The target is a DUF4248 domain-containing protein from Prevotella sp., or possibly one domain of it.

Target sequence: MKTNRTFKRTELAMLYFPEIQPRSAWQKLREWICNNPQLHRLDQTGRRSFTPAEVSLIFEVLGEPDG

Starting minibinder, 81 residues: SREEALRIIEEARREARRAGLSEEDAEELKRALLEMLRGEDEERFYRVHRRLNRRASRKGRRPFRNFINDNYGVIYRAAQQ

The predicted pose of the binder on its target:
């Protein structure tokens, strides 16, 4: 998906890891985010979604999901 | 460690080739990662990675992207020493 829209955390994670359970997909995506200095600030307590600007940054830094 | 980071950088070059990228593209990736490891130019790596992800074959793009993102932290931390 190439749209620059709001995504729930698990929704975005499942684009990157469609073969595993949503919680596990989020855990893996969160690891990528936390280990990247351009993205680690996006790992904020209490947030359940990413804004369109945040999604665009994630796609730019990590690469777009294949779907 | 620096030693682990160097092994990852060489494997990243191989992953790029497995993803259908040319020898020139794979060497460009390796150089960009080495520059990042030496603390010289992190921005070049991000530009190269974005371009190569778009150029990678449809079948190989996902393993290539995943390898880089899974191992990015090791290289970054080694560069901080």
């Amino acid at each position: 998906m190439k749209t620059n829209r709001t995504f729930k955390r698990t929704e975005l994670a499942m684009l990157y890891f469609p073969e595993i359970q949503p919680r596990s997909a989020w855990q893996k995506l969160r690891e990528w985010i936390c280990n990247n200095p351009q993205l680690h600030r996006l790992d904020q307590t209490g947030r359940r979604s990413f804004t369109p600007a945040e999604v665009s940054l994630i796609f730019e830094v990590l690469g777009e999901p294949d779907g | 460690s620096r030693e682990e980071a160097l092994r990852i950088i060489e494997e990243a070059r191989r992953e790029a080739r497995r993803a259908g990228l040319s020898e020139e593209d794979a060497e460009e990736l390796k150089r960009a990662l080495l520059e990042m490891l030496r603390g010289e130019d992190e921005e070049r790596f991000y530009r190269v990675h974005r371009r190569l992800n778009r150029r990678a074959s449809r079948k190989g793009r996902r393993p290539f992207r995943n390898f880089i993102n899974d191992n990015y932290g090791v290289i970054y931390r080694a560069a901080q020493q």

The site spans helices and loops. The binder's fourth helix meets target Y16, P18, E19, W32, N36, P37 and the stretch from L62 to P65, while its third reaches target Q38 and E60.

Every structure and binding outcome here is computed, not measured. Each step makes swaps in the binder's baseline, the best design so far, and they carry forward only if the variant beats it.

## Step 1

Q: Does Y46G/R50Y/G73Q bind better or worse than the baseline?

A: Worse, by prediction. Glycine gives up Y46's contact with target Q38, and Y50 still touches target E60 but cannot keep arginine's salt bridge. Q73's new hydrogen bond to target N35 apparently fails to compensate.

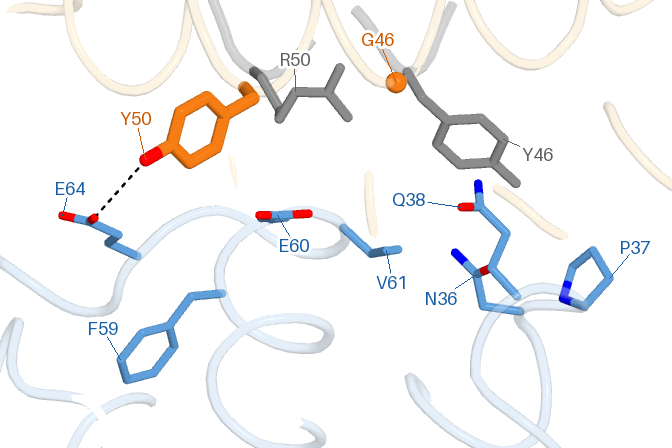
R50Y and Y46G near target Q38 and E60, with old side chains gray, new ones orange and target residues blue. Throughout, dashed lines are the polar contacts of just the one model drawn; the text follows the consensus of the predictions, so the two can differ.

## Step 2

Q: Is it true that Y46H/R65G/N69R weakens binding?

A: Yes, predicted binding falls sharply. The variant cannot be placed reliably, so we know only the old contacts. R65 lay against target Y16, G63 and P65, and N69 against target W32 and L62. Both made hydrogen bonds to the target's backbone, which glycine's missing side chain and arginine's extra length may forfeit.

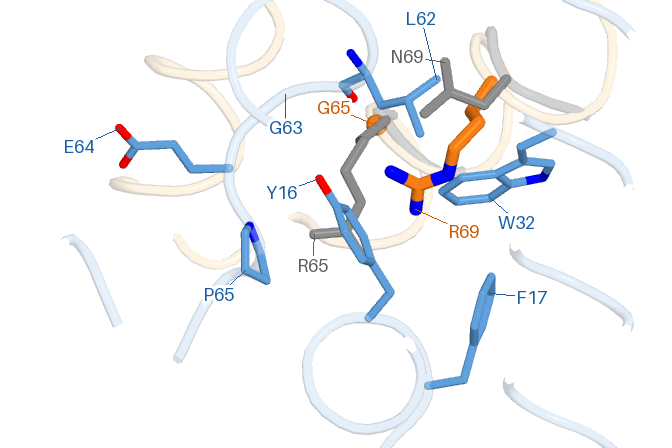
R65G and N69R, overlaid on the earlier pose, near target Y16, W32 and L62.

## Step 3

Q: Is binding worse or better with R65V/Y76F/R77L?

A: Far worse, as modelled. V65 trades arginine's contacts, including its hydrogen bond to target E64's backbone, for contact with target W32. F76 stays on target P37, and L77 loses a faint contact with target N35. Short, nonpolar valine is a plausible culprit.

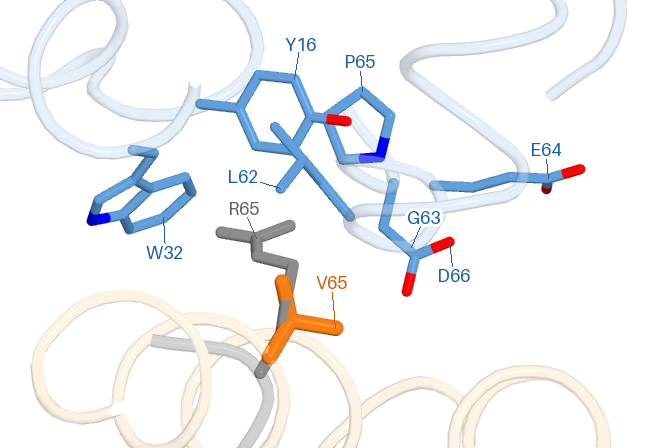
R65V near target Y16, W32 and E64.

## Step 4

Q: In which direction does E43D/Y46R/R65Q push binding?

A: Predicted binding stays about level, so the baseline stands. Q65 keeps target Y16 and the bond to target E64's backbone, suggesting that a long polar side chain can serve here. R46 adds a hydrogen bond to target Q38, which D43 no longer brushes, and binder R61 gains a salt bridge with target D66.

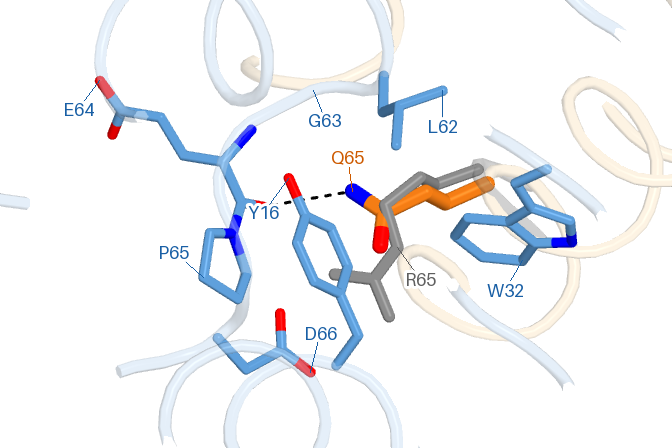
R65Q near target Y16 and E64.

## Step 5

Q: How would you characterise N66F/Y76M?

A: Expect badly impaired binding. F66 keeps target W32 and adds target F17, and binder R65 gains a salt bridge with target D66. But M76 loses target P37. Proline stacks well against aromatic rings, so losing tyrosine may matter, though F66 could also be responsible.

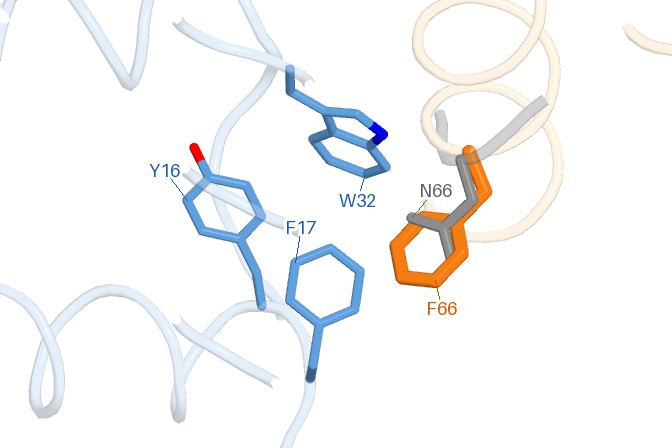
N66F near target F17 and W32.

## Step 6

Q: Does E43R/N69Y/Y76Q bind better or worse?

A: Much worse, the prediction says, and no dependable complex emerges. Tyrosine may be too large for N69's place between target W32 and L62. Q76 removes the ring from target P37, and R43 reverses a charge near target Q38.

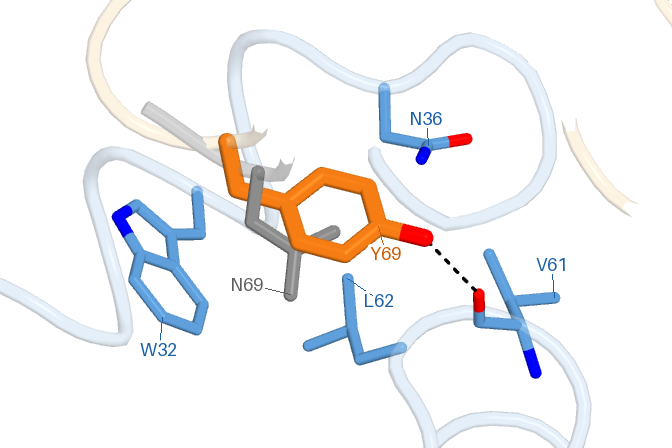
N69Y near target W32 and L62.

## Step 7

Q: Would a colleague be right that Y46S/D70Y/G73H binds more poorly?

A: Yes, far more poorly by computation, with the placement uncertain. The swaps remove the ring beside target Q38, replace the carboxylate that accepted a hydrogen bond from target W32, and add bulk near target N35. Any of these could hurt.

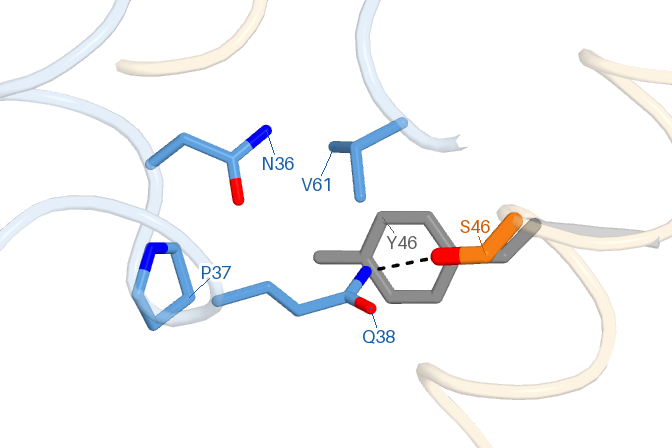
Y46S near target P37 and Q38.

## Step 8

Q: Is binding worse or better with N69H/Y72F/Y76R?

A: Far worse in the model, and the contacts do not explain it. H69 keeps asparagine's contacts, including the bond to target L62's backbone. F72 holds target N36 and P37 and adds N35, while R76 still reaches target P37, though without an aromatic ring.

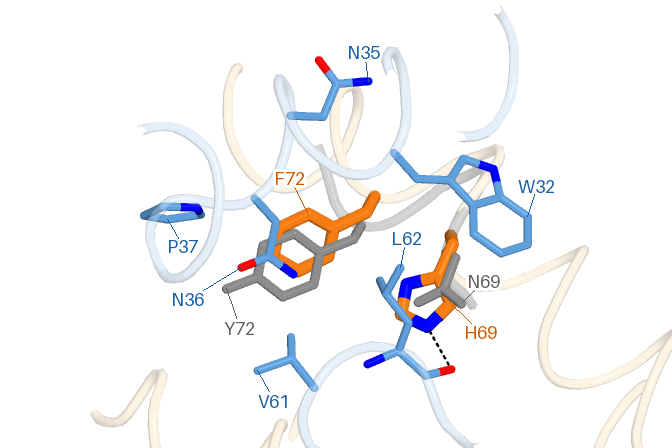
N69H and Y72F near target W32, N36, P37 and L62.

## Step 9

Q: Which way does R62P/N69D push binding?

A: Steeply downward in the prediction, leaving no trustworthy structure. R62 lay against target P18 and formed a salt bridge with target E19. Proline removes that charge and can distort a helix, while aspartate lacks the amide hydrogens N69 offered target L62's backbone.

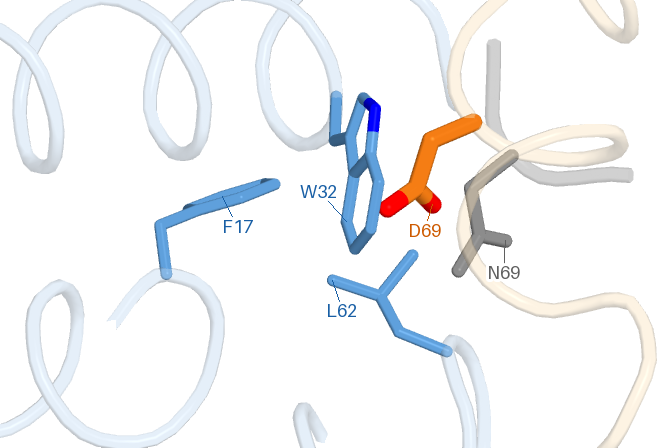
N69D, overlaid on the earlier pose, near target W32 and L62.

## Step 10

Q: How would you describe the outcome of N69H/Y72L?

A: Modelled binding is greatly impaired. H69 again preserves the old contacts, but L72 only grazes target N36 and leaves target P37. This suggests that the patch needs a broad ring more than mere hydrophobicity.

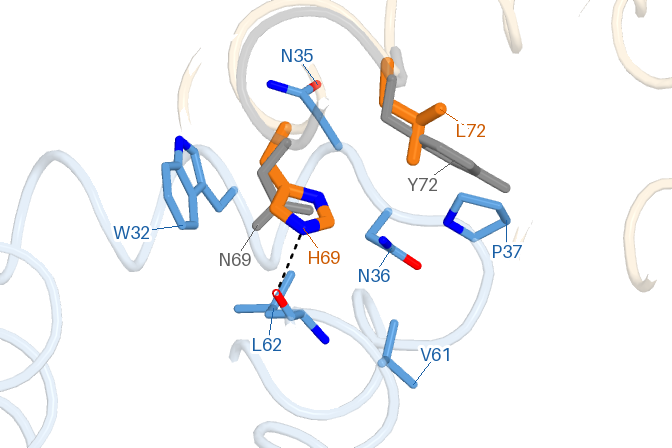
N69H and Y72L near target W32, N36, P37 and L62.

## Step 11

Q: Does R62L/D70L/Y72L bind better or worse?

A: Predicted binding drops heavily, and the binder's position is unresolved. Leucines cannot supply R62's salt bridge to target E19, D70's hydrogen bond with target W32, or Y72's ring against target P37. We cannot apportion the blame.

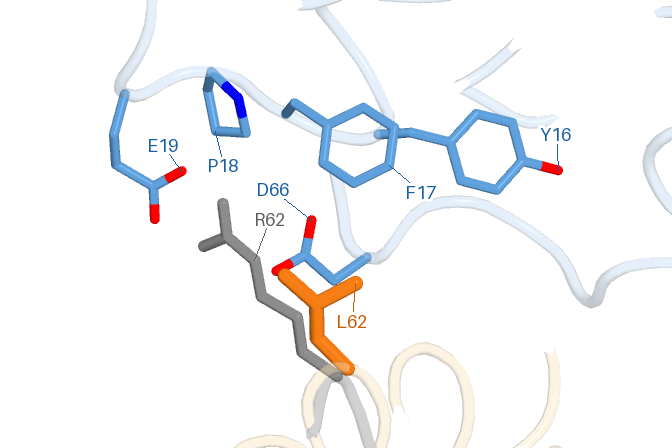
R62L, overlaid on the earlier pose, near target P18 and E19.

## Step 12

Q: Is it fair to suspect that E43A/Y76L/R77N weakens binding?

A: Yes, a large drop is predicted. A43 and N77 lose faint contacts with target Q38 and N35, while L76 still touches target P37 and binder R65 gains a salt bridge to target D66. Such modest changes explain little, although position 76 again lacks its ring.

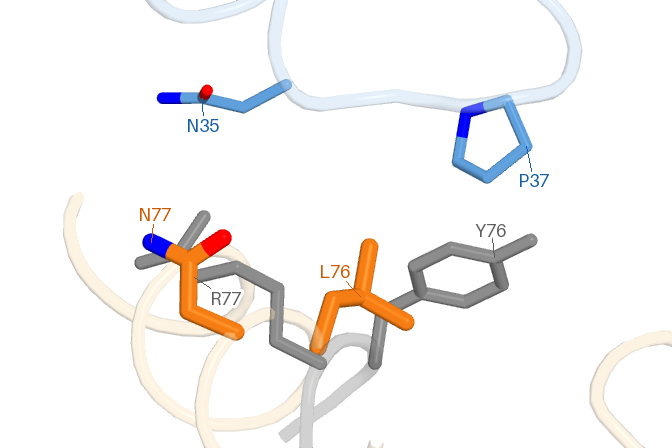
Y76L and R77N near target N35 and P37.

## Step 13

Q: Is binding worse or better with R62Q/N69L?

A: Much worse, as computed, with no credible arrangement of the pair. Neutral glutamine cannot form the salt bridge to target E19, and leucine's side chain cannot hydrogen-bond to target L62's backbone. Either loss may be decisive.

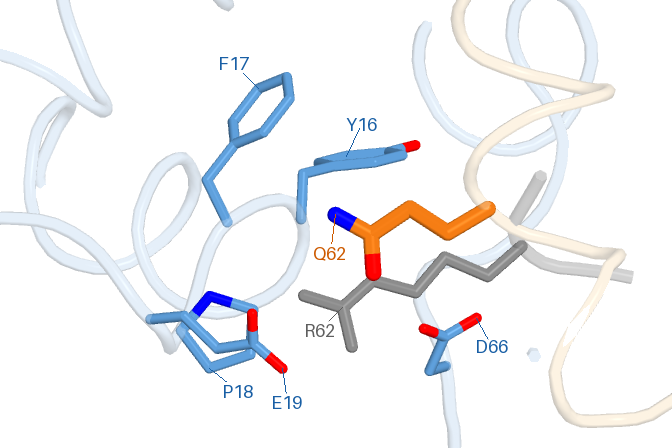
R62Q near target P18 and E19.

## Step 14

Q: In which direction does Y72F/Y76W push binding?

A: Strongly upward, by prediction, and this becomes the baseline. F72 adds target N35 to N36 and P37, W76 takes tyrosine's place on target P37, and binder H49 now contacts target L62. Tryptophan's broader face may suit the proline, but neither swap is tested alone. F72 also appeared in step 8, so its partners there probably caused that drop.

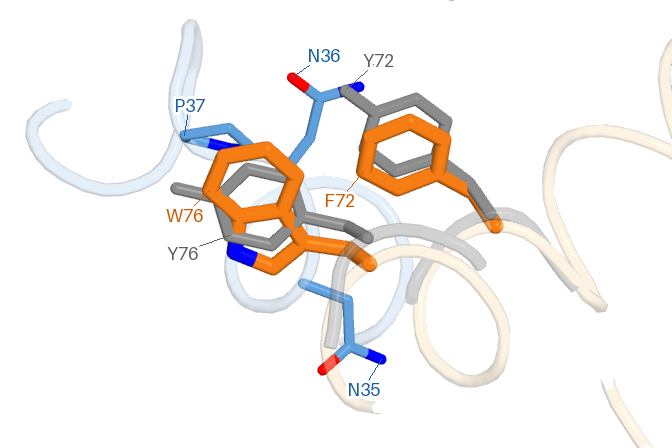
Y72F and Y76W near target N35, N36 and P37.

## Step 15

Q: How would you characterise E43Y/R58Q/D70Q?

A: Expect severely impaired binding, with no reliable model of the complex. E43 only skimmed target Q38, and R58 had no lasting contact. In this baseline, D70 both accepts target W32's hydrogen bond and forms a salt bridge with target K28, so losing its charge is a likely cause.

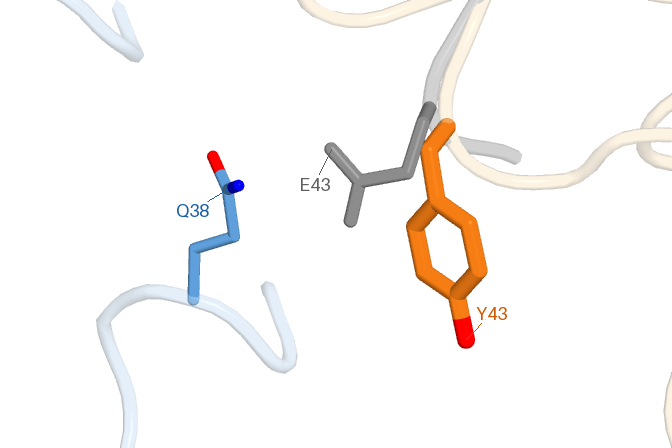
E43Y, overlaid on the earlier pose, near target Q38.

## Step 16

Q: Does H49Y/N53Y/N69H bind better or worse?

A: Better, as predicted, and all three swaps carry forward. Y49 keeps target L62 and adds a hydrogen bond to its backbone. Where N53 grazed target G63, Y53 lies against G63 and E64 and bonds to E64's backbone. Binder R65 loses its own bond there and gains target W32. H69 keeps asparagine's contacts, so the tyrosines' reach and hydroxyls plausibly supply the gain.

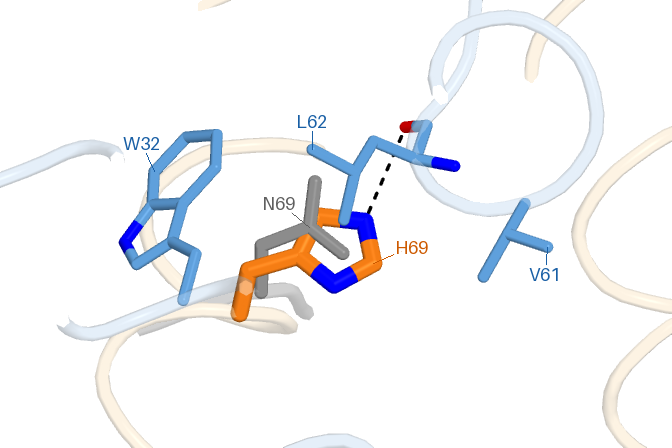
N69H near target W32, V61 and L62.

## What the target wants

The best design carries H49Y/N53Y/N69H/Y72F/Y76W. Its interface is confidently modelled, and it is predicted to bind far better than the start.

Final sequence: SREEALRIIEEARREARRAGLSEEDAEELKRALLEMLRGEDEERFYRVYRRLYRRASRKGRRPFRNFIHDNFGVIWRAAQQ

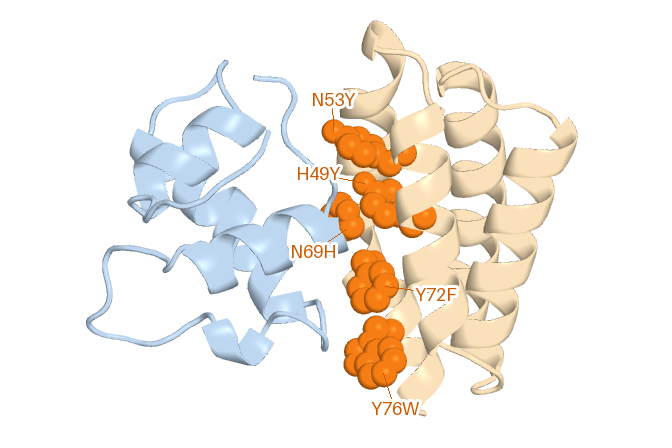
The final complex, with the target pale blue, the binder pale orange and side chains changed from the start as orange spheres.

Because swaps always came in groups, the lessons for single positions are inferences. The predictions favor aromatic rings at binder 72 and 76 around target P37, with phenylalanine and tryptophan the best pair tried. They also favor tyrosines at 49 and 53, bonding to the backbone of target L62 and E64.

Around target W32, they favor N66, a compact hydrogen-bond donor at 69 (asparagine or histidine) and a long polar residue at 65 that reaches target Y16. Binder R62 and D70 supply charges opposite target E19 and K28, while Y46 and R50 cover target Q38 and E60.

The predictions argue against losing the rings at 72 or 76, neutralising 62 or 70, shrinking 46 or 65, and putting large, acidic or nonpolar residues at 69.